# A Minibinder Against a Nuclear Transport Factor 2 Family Protein

The target was a nuclear transport factor 2 family protein from Pseudomonadota, or possibly one domain of it. The binding site ran across several β-strands, a neighboring loop and a helix near the C-terminus.

Target sequence: MMSADISTSYLRSFSSGDPIVVANHVTDDFENNQMGVFGESIKGKTAYIQRLKPFLAKFKDLRYSTSNIIAEAEKVALAYDMTCSVDEHPIRMQGVMMITISDGLIRERSDYWDGLSFLMQTGMF

The binder was a 66-residue miniprotein with three helices.

Starting sequence: MGILEVVLGEDDEAFEEFLANSRKRVEELLKRMGASDGMKKFVFKKVDAAQKEMKEYRRAYLERKR

Predicted structure:
Amino acid sequence: MMSADISTSYLRSFSSGDPIVVANHVTDDFENNQMGVFGESIKGKTAYIQRLKPFLAKFKDLRYSTSNIIAEAEKVALAYDMTCSVDEHPIRMQGVMMITISDGLIRERSDYWDGLSFLMQTGMF
Amino acid sequence: MGILEVVLGEDDEAFEEFLANSRKRVEELLKRMGASDGMKKFVFKKVDAAQKEMKEYRRAYLERKR
């Protein structure tokens, strides 16, 4: 199974709205790193599942679309659009994601996206 | 000092330091991953675009606050 396919399968699973379906794509020692304005690092699949529950409940109709993918062995970099609805506000965000694969699962995910654009779309300030 | 106070505040030096630090974190990640020059170029093109948008939104916000 190619690392690009593993990465896109993981991203598509967010539309399921199910934290377990999403987390089945990651390793037990998974790390999620926030590189921009919002978020905190999450270490471990168990902690990830607990964070996914409120996230998927709040970000409704979540859908990722990838425009470019570079896969080099177990390393992936991809550009994405994410769309969802938060408190009835339609949201579109663009970012880049860096992924490391271990044993066919995602071991590490790191994102860079414009958190200020998110705030502007939600009217939070 | 929270991250929103840095990003949406009027201190341009603090904001630029935040952007530089976030870029440095991406650089360190790509080195740790062993990313090729091509992968690095692709990633930084997207980081640069996001930072440009952030600067534009911040400028508009600060002008509106005025």

All structures and binding outcomes were computed, with no affinity measurements behind them. In each round, a script made one or more substitutions in the running best, initially the starting design. Residues below belong to the binder unless assigned to the target.

## Contacts along the three helices

Round 1 made L4N in helix 1, and the variant's affinity was estimated to be close to that of the running best. Asparagine lay against target F38 as leucine had, suggesting that this contact did not require a hydrophobic side chain. The starting design was retained.

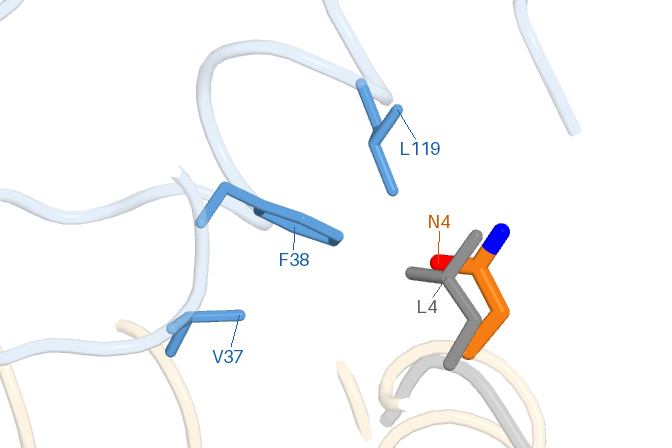
L4N beside target V37, F38 and L119, with the old side chain gray, the new one orange and target residues blue. Dashes in these pictures mark polar contacts in a single prediction; some don't hold up in repeat predictions, and the text doesn't count them.

Round 2 combined L4M, R25K, F42Y and R64Q, and the predicted result was impaired binding. M4 reached target L119, and Y42 formed hydrogen bonds to the backbone of target N68 and A79. However, K25 lacked arginine's hydrogen bond to the target Q34 backbone, Q64 had no persistent partner, and the backbone of S36 lost its bond to target E72. These losses may have outweighed the gains, and the set was discarded.

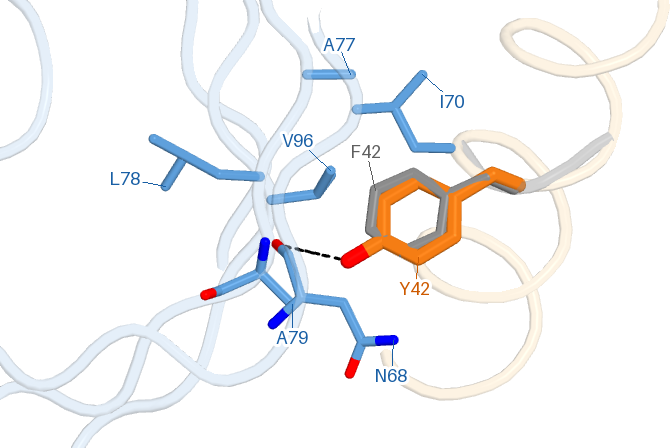
F42Y among target N68, I70, A77, L78, A79 and V96.

With R25W, R32N, G34D and Y61N applied in round 3, binding was expected to go down. W25 spread across target N33, Q34, M35 and D111 but gave up the backbone hydrogen bond. D34 gained a bond to target K75, while N32 lost the salt bridge to target E108 and N61 left target F125. Contacts with target V37 and L116 also thinned. No single cause could be identified, and none of the four was kept.

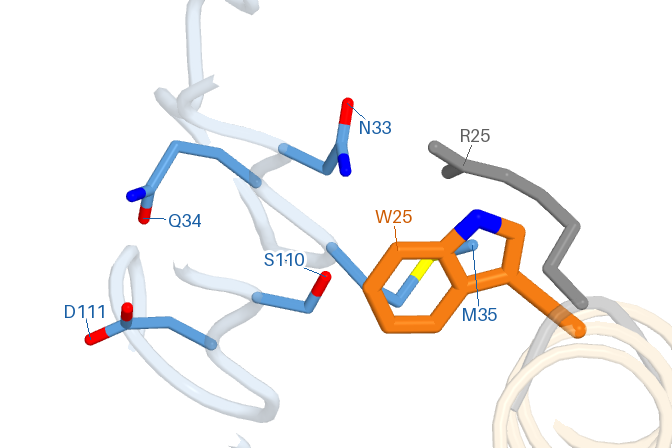
R25W near target N33, Q34, M35, S110 and D111.

## Helix 3 and its target partners

Round 4 made Y57T, which the structural model predicted to increase binding. Tyrosine had rested on target L116, S117 and M120, and the smaller threonine still met L116 and M120. Nearby, M54 traded a backbone hydrogen bond to target D114 for contact with target Y112, and E53 no longer sat close to the like charge of D114. Removing bulk may have let helix 3 settle more comfortably. This variant became the running best.

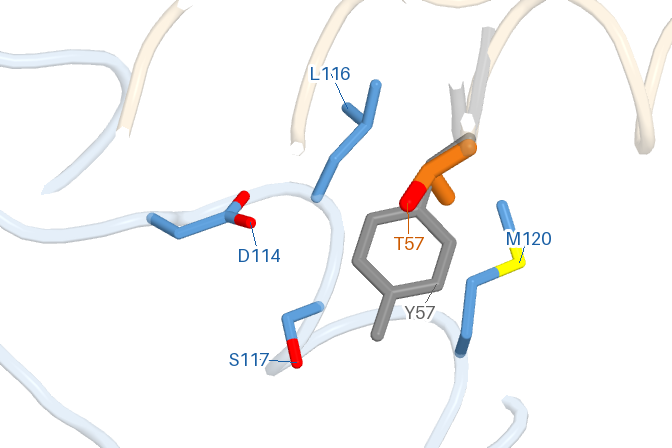
Y57T beside target D114, L116, S117 and M120.

Round 5 introduced K46V, and predicted affinity appeared the same as that of the running best. Lysine had touched target A79 and V96, whereas valine touched G95 and V96. Either side chain offered a hydrocarbon surface to the strand, so the charge seemed dispensable. K46 was retained.

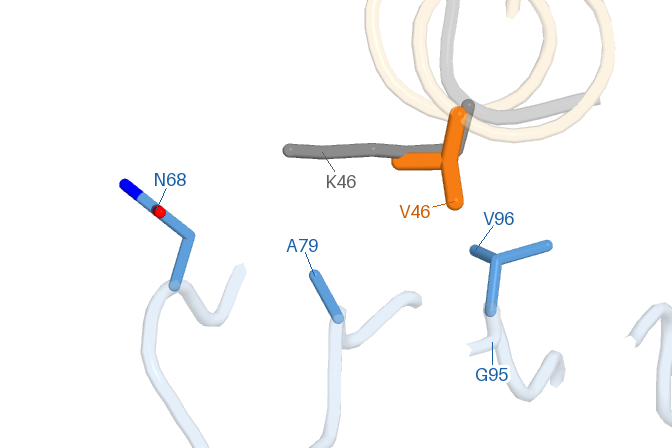
K46V near target N68, A79, G95 and V96.

## The target loop and adjacent strands

The round 6 variant carried V26L, L30A, R32Q and T57E, and its estimated affinity was near that of the running best. L26 and A30 both contacted target M98. Against this, Q32 lost the salt bridge to target E108, S22 left target Y112, and both E57 and E53 lay near the negative charge of target D114. Better packing may have offset poorer polar interactions. The set was not adopted.

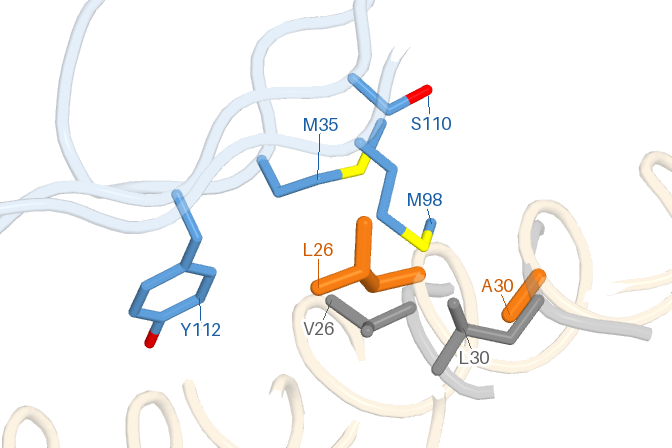
V26L and L30A with target M35, M98, S110 and Y112.

Round 7 changed the binder by V7I, with no net effect on predicted binding. Isoleucine kept valine's contact with target L116, and its extra carbon reached target V37. That small addition of nonpolar surface was apparently too little to matter, and V7 stayed.

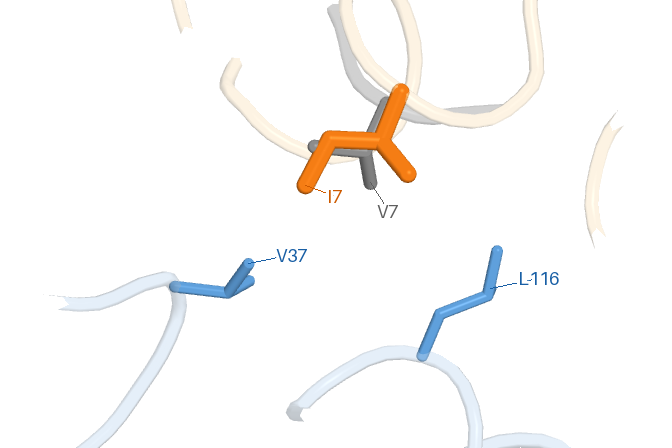
V7I beside target V37 and L116.

When S22D was applied to helix 2 in round 8, computed binding stayed flat. Serine had hydrogen-bonded to target Y112; aspartate still touched that ring but bonded to the target G36 backbone. One polar partner may simply have replaced another. S22 was retained.

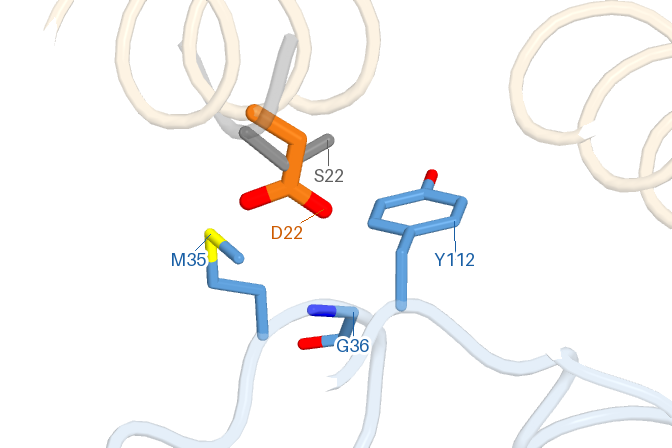
S22D near target M35, G36 and Y112.

Round 9 combined L19R, V26I, F42Y and E53K, which left modelled binding unaffected. I26 preserved valine's contacts with target M35 and Y112, R19 had no lasting partner, and K53 only grazed target D114 and S117. Y42 again bonded to the backbone of target N68 and A79, so tyrosine was tolerated in this combination. The running best was unchanged.

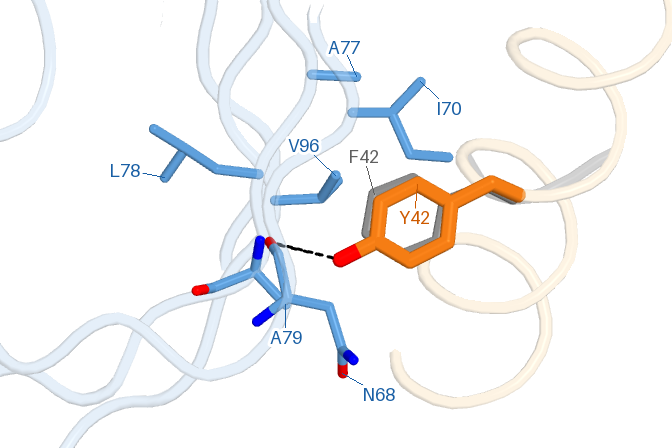
F42Y with target N68, I70, A77, L78, A79 and V96.

## Around target Y112 and D114

Round 10 made A50L in helix 3, and predicted affinity was higher than that of the running best. Alanine had reached only target Y112, while leucine also covered target Q94 and G95. Glycine has no side chain and leaves room above a strand, so leucine probably filled space that alanine had left empty. A50L was carried forward.

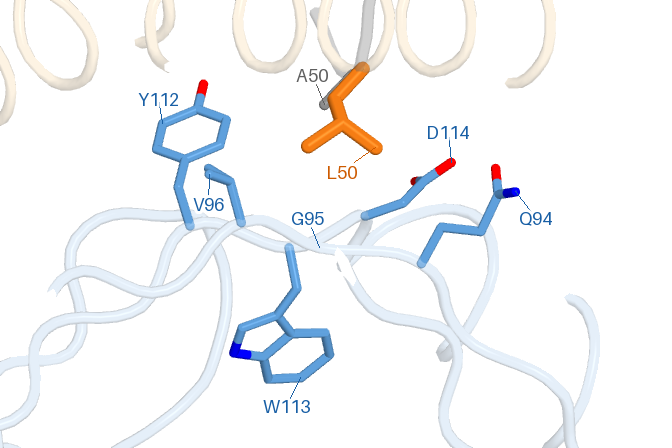
A50L among target Q94, G95, V96, Y112, W113 and D114.

Round 11 made E53K alone, and affinity was estimated to be about that of the running best. Glutamate had hardly met target D114, whereas lysine formed a salt bridge with it. Charged groups must shed water to pair, a cost that may have cancelled the attraction. The variant was set aside.

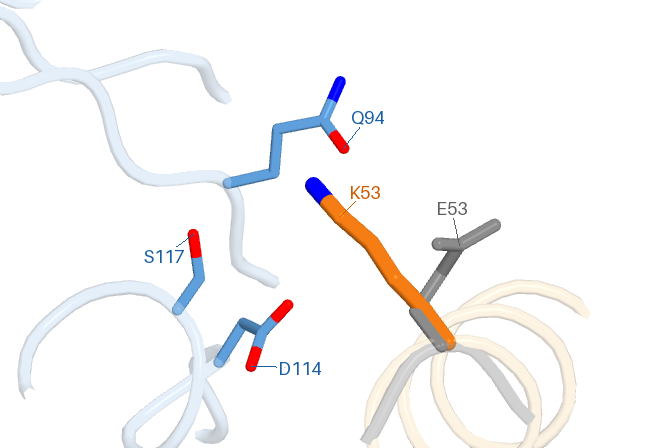
E53K near target Q94, D114 and S117.

## Helix 1 and the neighboring interface

Round 12 brought L4E, V7L, F18L and R32K together, with no net consequence for predicted binding. E4 touched target F38 and L119, giving up F125, and L7 moved from target L116 toward F38. L18 preserved the contact with target V37, and K32 the salt bridge with target E108. The changes mostly conserved or exchanged interactions, and none was kept.

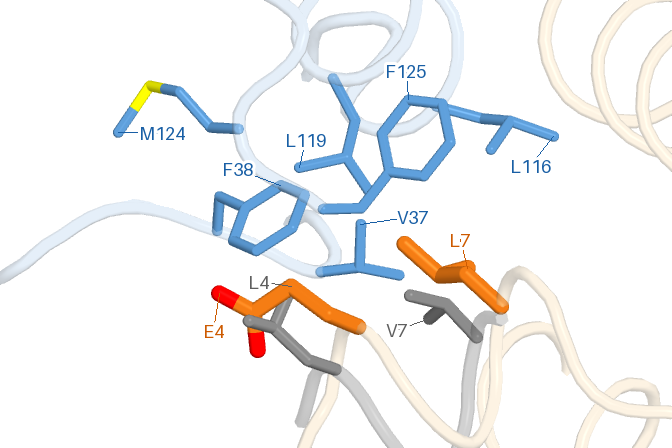
L4E and V7L with target V37, F38, L116, L119, M124 and F125.

With V7L alone in round 13, binding was expected to remain level. Leucine held target V37 but lost L116, and M54 slipped off target Y112. Valine, isoleucine and leucine thus seemed interchangeable at position 7, and V7 remained.

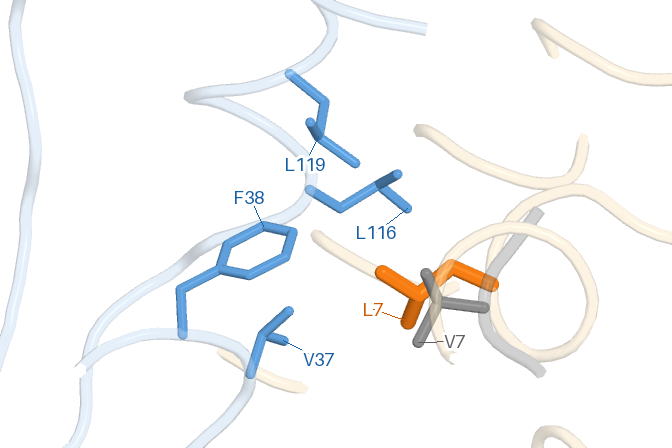
V7L near target V37, F38, L116 and L119.

Round 14 combined I3P, F18L, L29Q and E53K, and the model predicted increased binding. P3 met target F38 where isoleucine had met V37, and L4 and V7 also engaged F38. L18 stayed on target V37. Q29 gave up target M98 but kept M35 and S110, and its amide hydrogen-bonded to target E108. K53 paired with target D114 and bonded to S117.

The new polar bonds and the shifted helix 1 contacts were all plausible contributors. E53K had shown no predicted benefit alone, and the other three were never isolated, so the credit belonged to the group. All four entered the running best.

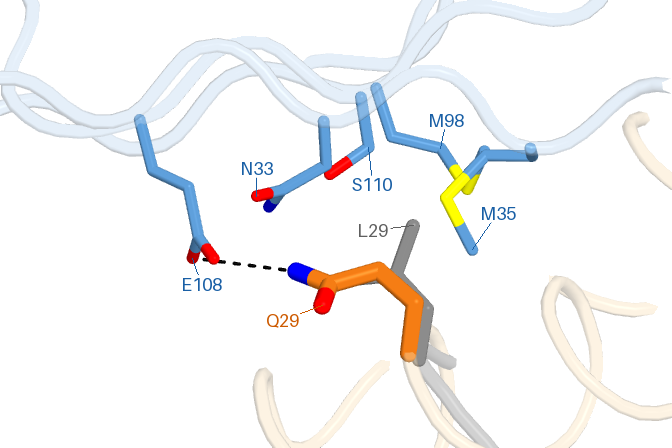
L29Q among target N33, M35, M98, E108 and S110.

## Helix 3 and the target's C-terminal region

Round 15 made R58W, and predicted affinity fell below that of the running best. Arginine had only brushed target L116, while tryptophan rested against it. Elsewhere, V7 lost target F38, L8 lost target F125, and M33 lost target T100. The bulky ring may have gained its local contact by disturbing the wider fit. R58 was retained.

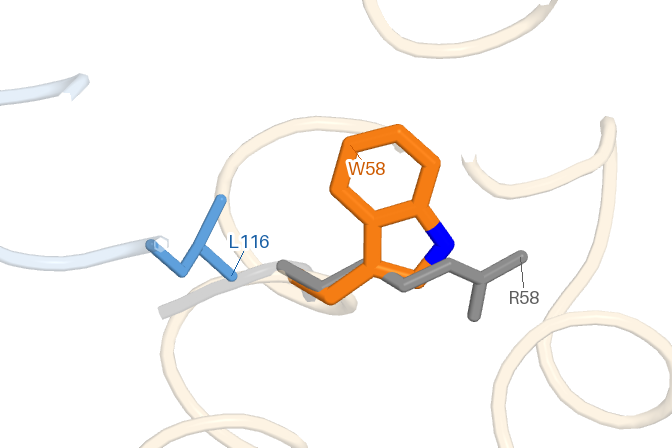
R58W beside target L116.

The round 16 variant carried L30P, K46L, V47Y and Y61W, and its affinity was estimated to be far lower than that of the running best. P30, L46 and Y47 kept their predecessors' partners, but W61 lost target F125 and S22 left target Y112. Proline lacks the amide hydrogen needed within a helix, so P30 may have distorted helix 2, and Y47 may have crowded target Y112. Neither explanation was tested separately, and the set was discarded.

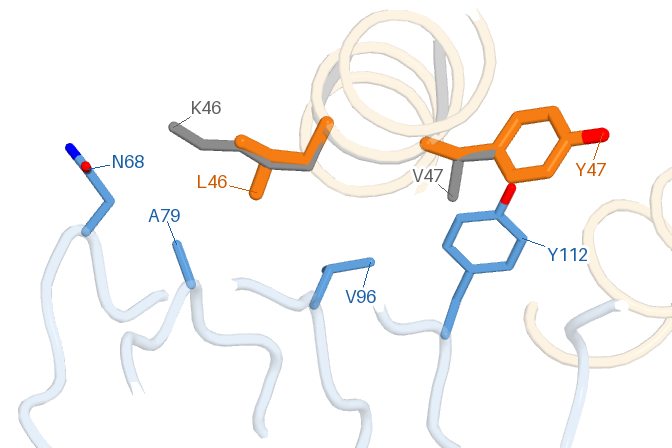
K46L and V47Y near target N68, A79, V96 and Y112.

Round 17 changed the binder by A35E, K46R, Q51K and R64Y, and impaired binding was predicted. R46 gained a hydrogen bond to target N68, while E35 found no stable partner. Both K51 and S22 lacked the former hydrogen bonds to target Y112, and Y64 lost arginine's bond to the target F125 backbone. Loosening the hold on Y112 from two helices at once was a plausible cause. The variant was not kept.

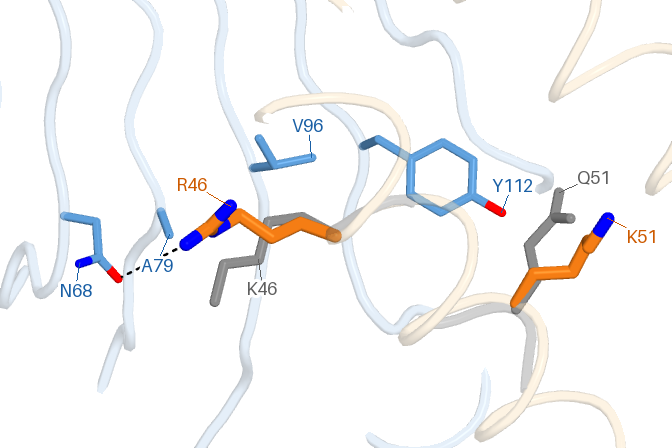
K46R and Q51K with target N68, A79, V96 and Y112.

With L4K applied in round 18, computed binding held steady. Lysine kept target F125, exchanged F38 for L119, and hydrogen-bonded to the target M124 backbone. Meanwhile, R64 lost its bond to target F125, perhaps evening the balance. L4 stayed.

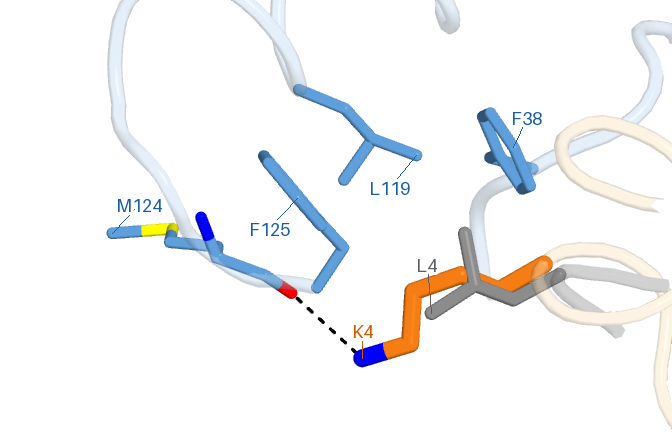
L4K among target F38, L119, M124 and F125.

Round 19 combined L4E, K41R, F44L and K46N, which the model predicted to leave binding unaffected. E4 lay against target F38 and L119, and N46 preserved the contact with target V96. Positions 41 and 44 were not engaged with the target before or after, consistent with their apparent tolerance. The running best stood.

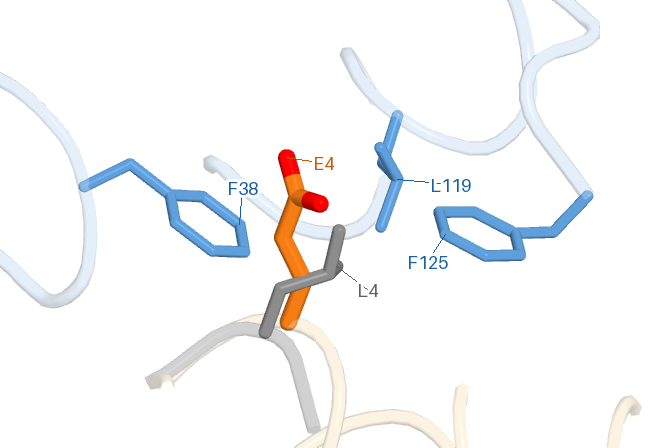
L4E near target F38, L119 and F125.

## The complete interface

The overall best was the round 14 design, carrying I3P, F18L, L29Q, A50L, E53K and Y57T. It was predicted to bind far better than the starting design, and its interface was modelled with confidence.

Final sequence: MGPLEVVLGEDDEAFEELLANSRKRVEEQLKRMGASDGMKKFVFKKVDALQKKMKETRRAYLERKR

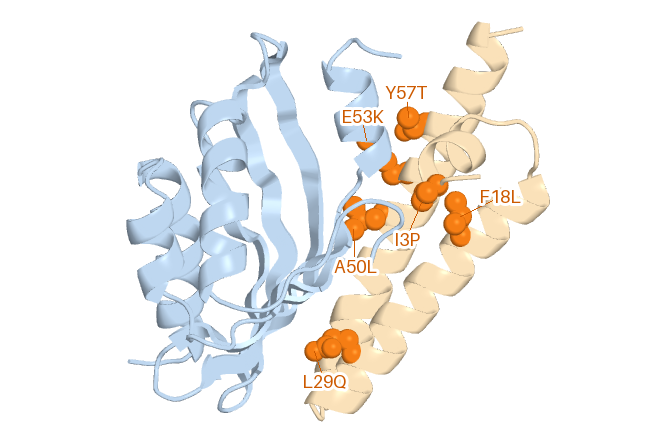
The final complex, with the target pale blue, the binder pale orange and side chains that differ from the start as orange spheres.

The predictions favored a largely nonpolar face against the target's strands. M39 and F42 covered the stretch around target I70 and A77, while V26, L30, M33 and V43 gathered around target M98. M54 met target V37 and L116, and helix 1 and Y61 covered target F38 and F125. Several of these positions were never varied, so their importance was inferred from contacts alone.

The clearest preferences concerned size: leucine over alanine at position 50, beside target G95 and Y112, and threonine over tyrosine at position 57, beside target L116. The favored polar arrangement placed S22 and Q51 on target Y112, R25 on the target loop backbone, Q29 on target E108 and K53 on target D114, although no individual bond was shown to be essential. Position 4 accepted polar and charged residues, and position 7 accepted each branched aliphatic residue.

The predictions argued against tryptophan at position 58. Less certainly, since these came in groups, they argued against proline within helix 2, bulk at position 47, and replacing R25, Q51, Y61 or R64. Overall, they favored side chains that fitted the available space while preserving the rest of the interface.